# Reading a nanobody's interface with ScaI

Our target is the type-2 restriction enzyme ScaI: MKSPYHELPIEMWVTRTRELIDAHPLDPNEIYEVVLTVWDDIFNSKIGSKPFKIGQDLFPRPQIMAYFLHELIPLEFSSRYPGVWRREETADEKDLVYIPDPNYSIEIKTSSSAKRIFGNRSYTQEAENSKKSKSGYYLAINFQRFSSSQKPRIIGVRFGWIDHFDWIGQATATGQQARLDLASERYKLLNLPLQ

Our starting nanobody is: QVQLQESGGGLEQPGGSLRLSCATSGVIYNYYGMGWYRQAPGKQRELVATFYKDGGTNYADFVEGRFTISRDNAKNTVYLQMNGLRPEDTAVYYCHAIVRPSSRGPKGHYWGQGTQVTVSS

The two are predicted to dock like this:
Amino acid sequence: MKSPYHELPIEMWVTRTRELIDAHPLDPNEIYEVVLTVWDDIFNSKIGSKPFKIGQDLFPRPQIMAYFLHELIPLEFSSRYPGVWRREETADEKDLVYIPDPNYSIEIKTSSSAKRIFGNRSYTQEAENSKKSKSGYYLAINFQRFSSSQKPRIIGVRFGWIDHFDWIGQATATGQQARLDLASERYKLLNLPLQ
Amino acid sequence: QVQLQESGGGLEQPGGSLRLSCATSGVIYNYYGMGWYRQAPGKQRELVATFYKDGGTNYADFVEGRFTISRDNAKNTVYLQMNGLRPEDTAVYYCHAIVRPSSRGPKGHYWGQGTQVTVSS
């Protein structure tokens, strides 16, 4: 399938990304609000009968905080919009599924990096042997980890469209990680709330 | 202010037909999604039929070619023609729209009140 940026010069990418966001069935302000609501819900959760609370008794590693974001964001949307949005049910689906038209489904990427998101090295490949396309709508979330902040916050929420070829594999012998091309990450993912 | 109103439900025999209508009122700047959903007692709400963004149609697998979604833009009305009705089609049918009511406001989800379809011998 052709990229929505096909034959566009880089200076037009921000405009195209805004068009793609405008066409999406979710409102970008709601996306931003849901991310913040979910983050707050993690810290308000009561664990066990005592109870214990994250940020008071437990200080989870970034991977655990990322897991909560990945699971809770789709659940929040499915709760708000039963039958319209749901979380993934199979490995070949995006994290947040738009039931009427899967082309609007959203892949969620979270990172405790200040500015970047990462994916698996397989994201650099077209989905020829994969059941899940790596091109489409992405929600990128950057958050602080407990080791670097007494009060970890969401520091960036970005939304837009990433093509599979925007992912760049790392050349290390054990590298399972990919990163986005800098121009692609900057211009194909826009900060929420939109300006 | 945006309102959806379903009509056309009722009691029907297996193999029969019903035509549901969904009239939309209020100011609408843009549509992002429009379709029909249903909910049977004790079940979750599920998609029946919808329009793709490009105007094409999408149907749930259980429809099996029996239902047709259509639209009359002059009347701001969406229809669901249901043929070959079966007892398992018994449910409340809801019209759903994702719209932006104004050029500067947020997108919102809007549901109708539902119309009961009952299929029994």
């Amino acid at each position: 399938m052709k990229s929505p940026y096909h034959e566009l010069p880089i200076e037009m990418w921000v405009t195209r990304t805004r068009e793609l966001i405008d066409a999406h069935p979710l409102d970008p302000n709601e996306i931003y609000e849901v991310v913040l609501t979910v983050w707050d819900d993690i810290f308000n959760s009561k664990i066990g009968s005592k109870p214990f609370k994250i940020g008071q008794d437990l200080f989870p590693r970034p991977q655990i905080m990322a897991y909560f974001l990945h699971e809770l964001i789709p659940l929040e949307f499915s709760s708000r919009y039963p039958g319209v949005w749901r979380r993934e049910e199979t490995a070949d689906e995006k994290d947040l599924v738009y039931i009427p038209d899967p082309n609007y489904s959203i892949e969620i990427k979270t990172s405790s990096s200040a500015k970047r998101i990462f994916g698996n090295r397989s994201y650099t490949q077209e989905a020829e042997n994969s059941k899940k396309s790596k091109s489409g709508y992405y929600l990128a979330i950057n958050f602080q980890r407990f080791s670097s902040s007494q009060k970890p916050r969401i520091i960036g929420v970005r939304f837009g469209w990433i093509d599979h070829f925007d992912w760049i594999g790392q050349a290390t012998a054990t590298g399972q990680q990919a990163r986005l091309d800098l121009a692609s990450e900057r211009y194909k993912l826009l900060n929420l709330p939109l300006q | 202010q945006v309102q959806l109103q379903e009509s056309g439900g009722g009691l029907e025999q297996p193999g029969g037909s019903l035509r549901l209508s969904c009239a939309t009122s209020g100011v609408i700047y843009n549509y992002y999604g429009m379709g029909w959903y249903r909910q049977a007692p004790g079940k979750q709400r599920e998609l029946v039929a919808t329009f793709y963004k490009d105007g094409g149609t999408n149907y749930a697998d259980f429809v099996e070619g029996r239902f047709t979604i259509s639209r009359d833009n002059a009347k701001n009305t969406v229809y669901l023609q249901m043929n070959g009705l079966r007892p398992e089609d018994t449910a409340v049918y809801y019209c759903h729209a994702i719209v932006r009511p104004s050029s500067r406001g947020p997108k919102g989800h809007y549901w109708g009140q539902g119309t009961q379809v009952t299929v029994s011998s």

The site is built mostly from loops, in three stretches of the target: I21 to P28, Y81 to W85, and Y98 to Y104. At the start, the binder's CDR1 and CDR3 reach the first stretch, where binder K107 hydrogen-bonds to the target backbone. Binder framework residues Y37 and W111 rest on the second, and CDR2 meets the third.

Every structure and every effect on binding here is a model's prediction, presumably reasonable but never measured. Each design makes one or more swaps in the incumbent, the best binder so far.

## CDR3 beside target Y81

Binder H109, in CDR3, leans on target Y81. Frankly, is H109Y bad news for predicted binding?

No, good news: predicted binding rises, and this design becomes the incumbent. The tyrosine keeps target Y81, adds packing against V84 and W85, and hydrogen-bonds to W85 and the backbone of P25. Elsewhere, binder I98 loses target P25 and binder K107 loses target D27. The likely gain is that a longer ring with a polar tip can tie two stretches of the target together.

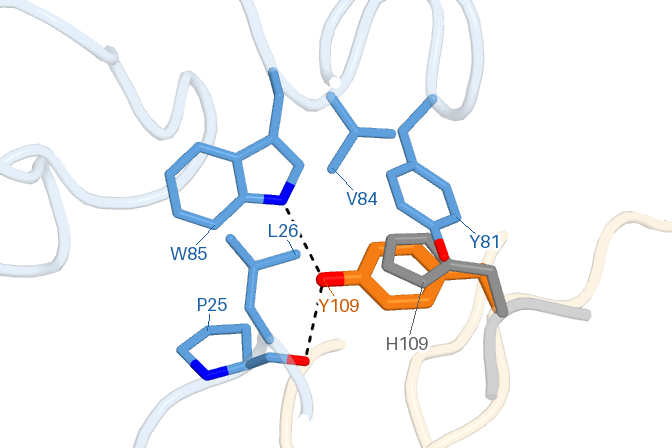
H109Y, with the old side chain in gray, the new one in orange, and target P25, L26, Y81, V84 and W85 in blue. The close-ups each come from a single predicted structure, whose polar contacts are dashed; the description keeps to bonds found in a majority of the models.

## CDR2 along target P100

Binder Y52 lies against target D101, and binder N58 hydrogen-bonds to the backbone of target P100. Up, down, or flat: where does modelled binding go after Y52L/N58K?

Up, and the incumbent now carries H109Y/Y52L/N58K. The leucine settles on target P100, while the lysine only grazes target I99 and P100. Binder Y32 also picks up target H24 and P25. Leucine is a natural partner for a nonpolar proline ring, but the swaps arrive together, so we cannot credit either alone.

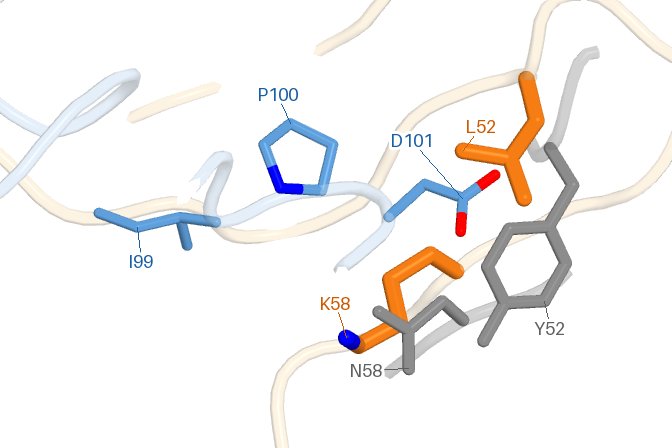
Y52L/N58K beside target I99, P100 and D101.

## CDR3 and CDR1 around target P25

Binder V99, in CDR3, has no lasting contact with the target. Will V99L let the binder engage more strongly in the model?

No, it is predicted to bind about as strongly, and the incumbent stays. The leucine finds no steady partner either. Some CDR1 and CDR2 contacts shift, but extra bulk presumably offers little where it does not meet the target.

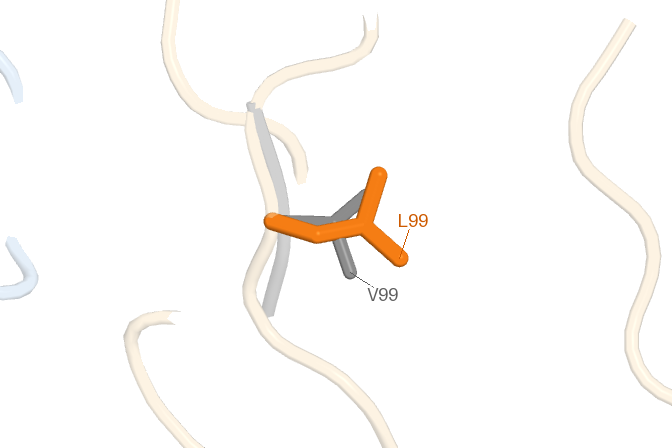
V99L, with no target residue near enough to be drawn.

In the incumbent, binder Y109 packs against target P25, Y81 and W85, with hydrogen bonds to W85 and the P25 backbone. Is it true that Y109W would leave predicted binding unaffected?

No, it would drop steeply, so we keep tyrosine. Tryptophan touches target P25, L26, Y81, V84 and W85, yet hydrogen-bonds to none of them. Broad packing apparently cannot replace a well-placed polar group here, and the larger ring may also fit awkwardly.

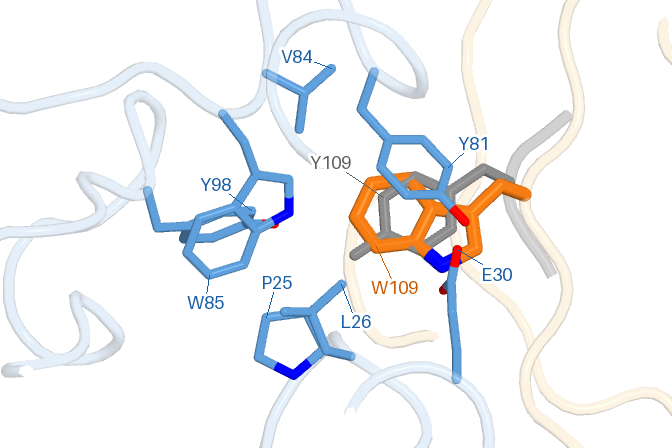
Y109W among target P25, L26, Y81, V84 and W85.

Binder Y32, in CDR1, covers target A23, H24 and P25 and hydrogen-bonds to the backbone of D22. Binder Y109 still bridges target P25 and W85. Honestly, is Y32R/Y109L bad news?

Yes, computed binding suffers badly, and the incumbent stands. The arginine contacts only target A23, packing on it and bonding to its backbone. The leucine touches target P25 and Y81 without hydrogen bonds, and binder Y37 and L47 lose target V84 and I99, respectively. Removing both rings probably loosens the wider interface, though we cannot divide the blame.

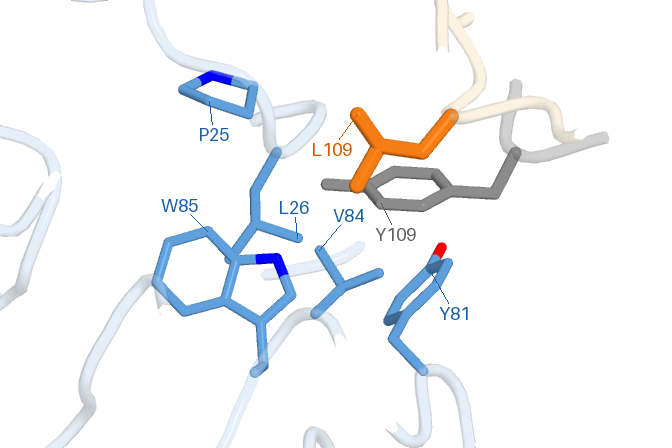
The Y109L swap with target P25, L26, Y81, V84 and W85.

Now take Y109H, which returns the tyrosine between target P25, Y81 and W85 to the original histidine. Is predicted binding up, down, or flat?

Flat, and the incumbent keeps Y109. That may surprise us, since the forward swap helped, but CDR2 has changed in between. This time the histidine hydrogen-bonds to target W85 as well as resting on Y81. The starting histidine lacked that bond, which may explain the difference.

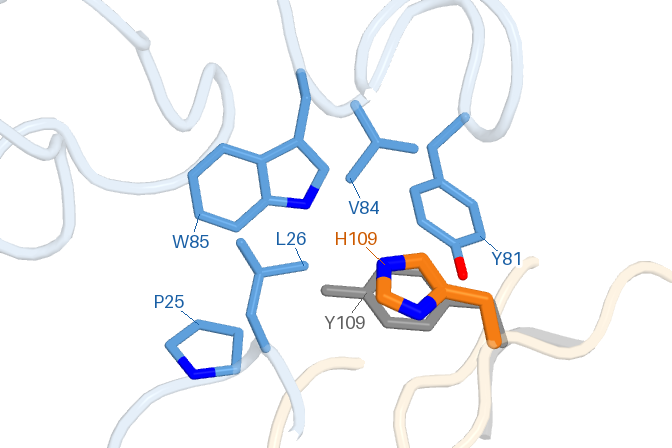
Y109H with target P25, L26, Y81, V84 and W85.

## The surface facing target Y98

Binder G33, in CDR1, has no side chain and no stable target contact. Will G33S give stronger predicted engagement?

No, about the same, so glycine remains. The serine just brushes target Y98. There seems to be room for a small side chain, but little for it to hold.

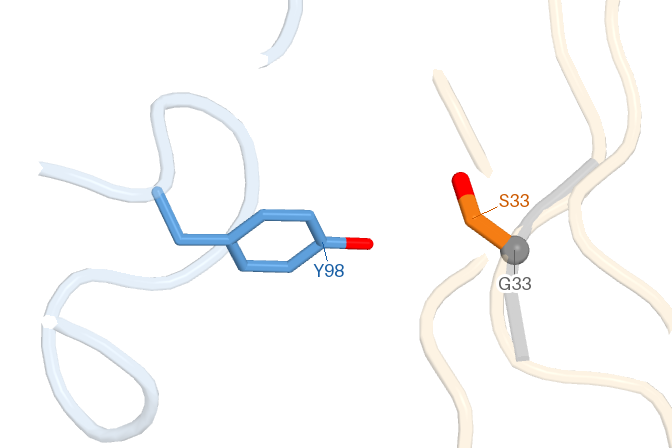
G33S near target Y98.

Binder K53 touches target A23, and binder I98 sits against target P25 and Y98. Is it true that K53R/I98T would make no difference to modelled binding?

No, it would fall sharply, and neither swap is kept. Arginine still touches target A23, while threonine keeps target P25 but loses Y98. Binder Y37 also trades its packing on target V84 for a hydrogen bond to the backbone of target G83. A smaller, more polar residue in a hydrophobic spot is the natural suspect, although this pair does not isolate it.

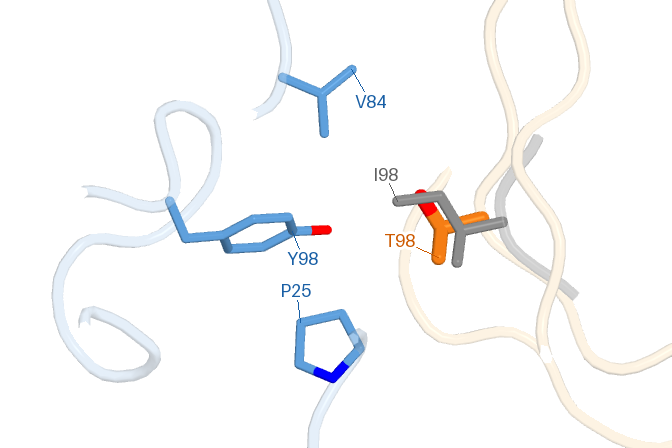
The I98T swap with target P25, V84 and Y98.

## The binder's loops along target D22 to P25

Binder Y32 spans target D22 to P25, while binder T50 only skims target P100. Plainly put, is Y32S/T50N bad news?

Yes, predicted binding suffers, and the incumbent holds. Asparagine packs on target P100, but serine scarcely reaches the stretch that tyrosine covered. Binder K107 also loses its hydrogen bond to the backbone of target L26. Closer contact in CDR2 probably fails to repay these losses.

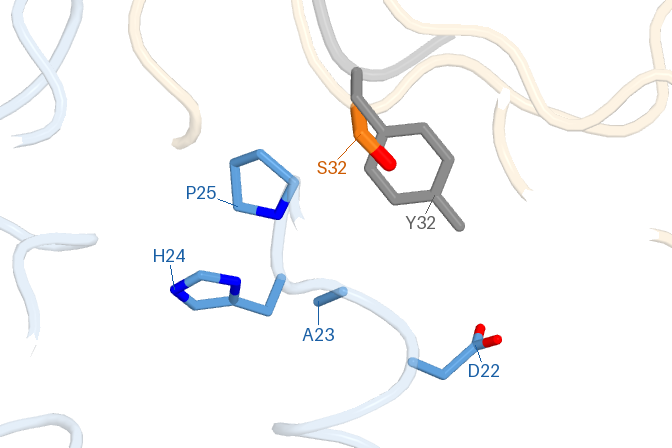
The Y32S swap beside target D22, A23, H24 and P25.

Y109V puts a short, branched side chain where tyrosine meets target P25, Y81 and W85. Does computed binding go up, go down, or stay flat?

Down, so tyrosine stays. Valine retains only the contact with target Y81. It seems too short to span the gap, and its side chain cannot form hydrogen bonds.

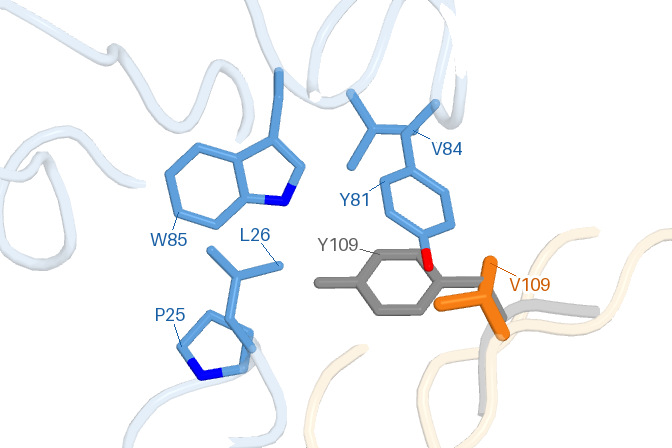
Y109V with target P25, L26, Y81, V84 and W85.

Binder K53 rests on target A23, and binder K58 lightly touches target I99 and P100. Should we expect K53I/K58V to make the binder engage more strongly?

No, about as strongly in the prediction, and the incumbent is unchanged. Isoleucine takes over the contact with target A23, and valine just grazes target P100. Neither lysine's charge appears essential.

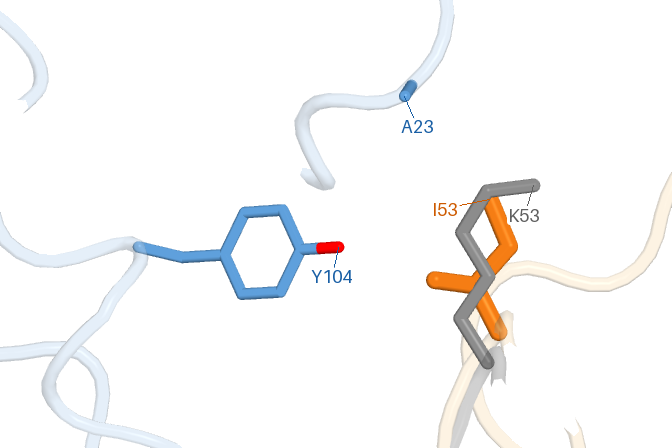
The K53I swap with target A23 and Y104.

Binder Y32, remember, bonds to the backbone of target D22 and covers A23, H24 and P25. Is it true that Y32L would leave predicted binding unaffected?

Yes, essentially unaffected, so the incumbent keeps its place. Leucine touches only target A23, but binder R100 gains a hydrogen bond to the backbone of target D22, and binder L52 and K53 reach target D101 and Y104. These adjustments may compensate for what the ring supplied.

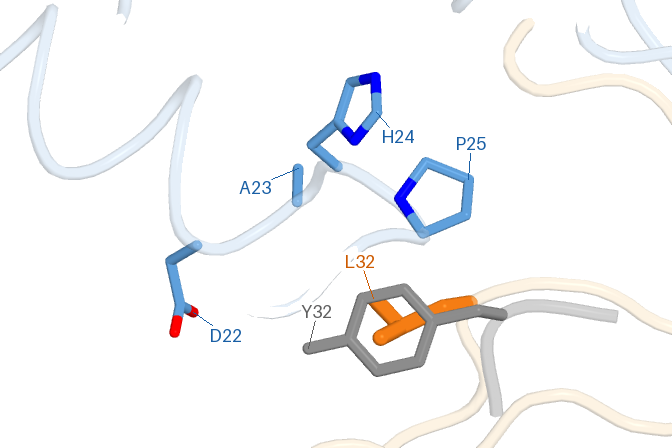
Y32L beside target D22, A23, H24 and P25.

## The tyrosines flanking target P25, and other loop contacts

Binder Y32 and Y109 both touch target P25, the former also reaching target D22 and the latter target W85. Candidly, is Y32G/Y109E bad news?

Yes, expected binding suffers severely, and the design is set aside. The model cannot place this binder with confidence, so we have no new contacts to read. From chemistry alone, glycine removes a packing surface and glutamate brings a charge to a largely nonpolar patch. Either could contribute.

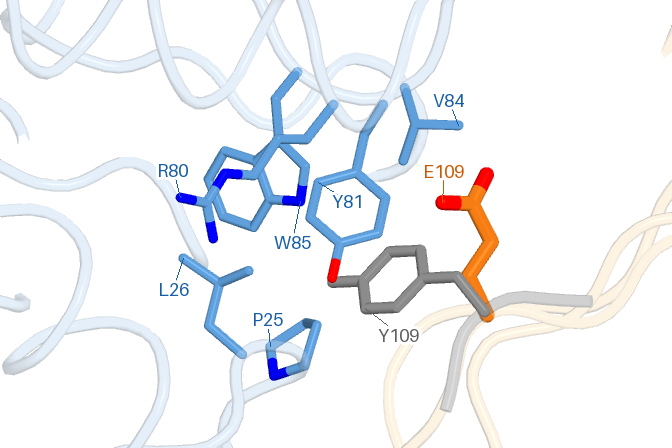
The Y109E swap with target P25, L26, R80, Y81, V84 and W85.

Binder R100 forms a salt bridge with target D22, and binder Y109 hydrogen-bonds to target P25 and W85. Up, down, or flat: predicted binding after R100H/Y109F?

Far down, and the incumbent remains. Again the binder's placement is too uncertain for contacts to explain the result. Histidine is shorter than arginine and mostly uncharged, and phenylalanine lacks tyrosine's hydroxyl, so the pair plausibly gives up polar anchors at both positions.

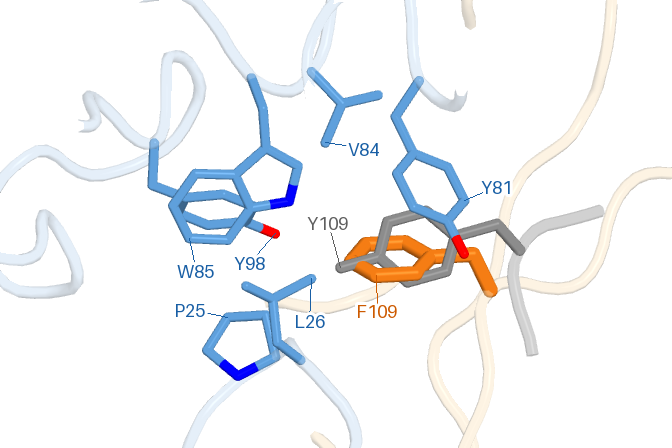
The Y109F swap with target P25, L26, Y81, V84, W85 and Y98.

Consider Y32R on its own, replacing the ring that lies along target D22 to P25. Will the modelled binder engage more strongly?

No, far less strongly, and we keep Y32. Arginine makes only glancing contact with target A23, and binder H96 loses target V84. So this swap is enough for a large predicted loss, even with binder Y109 intact. Since leucine is tolerated, the trouble is more likely the long, charged side chain than the missing ring.

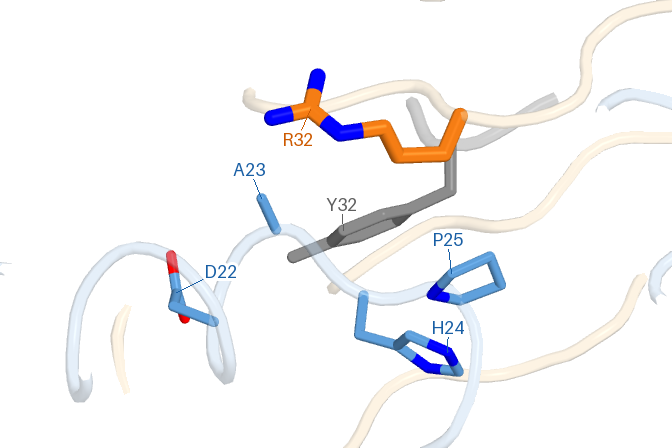
Y32R beside target D22, A23, H24 and P25.

Y32K/T50V changes that same tyrosine along target D22 to P25, together with the threonine that skims target P100. Is it true that computed binding would be unaffected?

No, it would drop a long way, and neither swap carries forward. Valine packs against target P100, but lysine finds no steady contact, and binder K53 loses target A23. This fits the idea that positive charge suits binder position 32 poorly, though T50V may share responsibility.

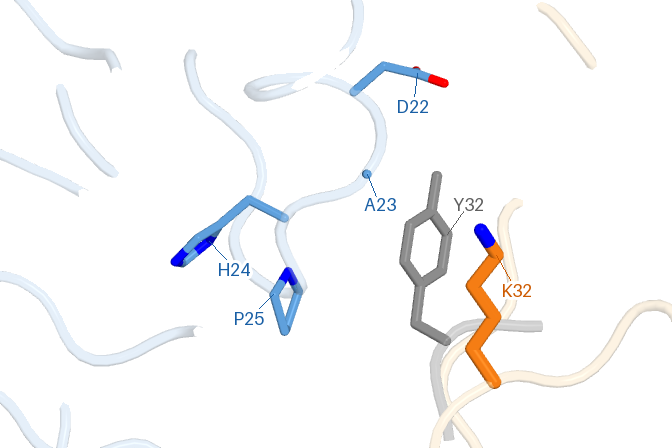
The Y32K swap beside target D22, A23, H24 and P25.

Binder L52 rests on target P100, while binder Y109 packs on target Y81 and links P25 to W85. In all honesty, is L52R/Y109F bad news?

Yes, predicted binding suffers, and the incumbent stays. Arginine hydrogen-bonds to the backbone of target P100 and lies against D101. Phenylalanine packs among target L26, Y81, V84 and W85, but has no hydrogen bonds and no longer touches P25. The missing hydroxyl is a plausible cause, echoing Y109W, but neither swap is tested alone.

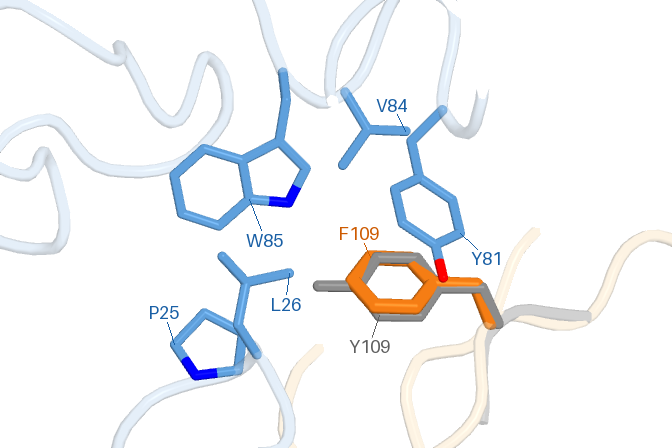
The Y109F swap with target P25, L26, Y81, V84 and W85.

## The whole interface

The best design overall carries Y52L/N58K/H109Y. It is predicted to bind far better than the starting nanobody, and its interface is modelled with confidence.

Its sequence is: QVQLQESGGGLEQPGGSLRLSCATSGVIYNYYGMGWYRQAPGKQRELVATFLKDGGTKYADFVEGRFTISRDNAKNTVYLQMNGLRPEDTAVYYCHAIVRPSSRGPKGYYWGQGTQVTVSS

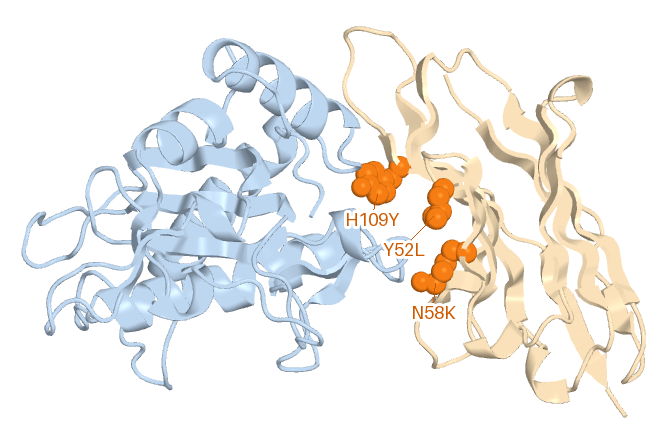
The final complex, with the target in pale blue, the binder in pale orange, and the side chains that differ from the start as orange spheres.

So what does this target want from a binder? At binder position 109, the predictions favor a ring that can pack on target Y81 and hydrogen-bond to target W85. Tyrosine does so and also reaches the backbone of target P25, while histidine does about as well alongside the new CDR2. At binder position 32, they favor a sizeable uncharged side chain, tyrosine or leucine, against target A23.

Around these positions, the favored design puts hydrophobic binder I98 against target P25 and Y98, and positively charged binder R100 against target D22. Binder L52 sits on target P100, adopted together with binder K58. The evidence for all of these comes from paired swaps. Binder K107 grips the target backbone at I21, D22, H24 and L26, binder Y37, H96 and W111 surround target V84, and binder L47 covers target I99. None of these is ever swapped, so their importance is inferred from contacts alone.

Binder positions 33 and 99 accept modest swaps without predicted gain, as do 53 and 58 when both become hydrophobic. The predictions argue against tryptophan or valine at 109 and arginine at 32. Less directly, they also argue against leucine, phenylalanine or glutamate at 109, lysine or very small residues at 32, and threonine at 98. Above all, they favor keeping the region around target P25 covered with uncharged side chains while preserving a hydrogen bond to target W85.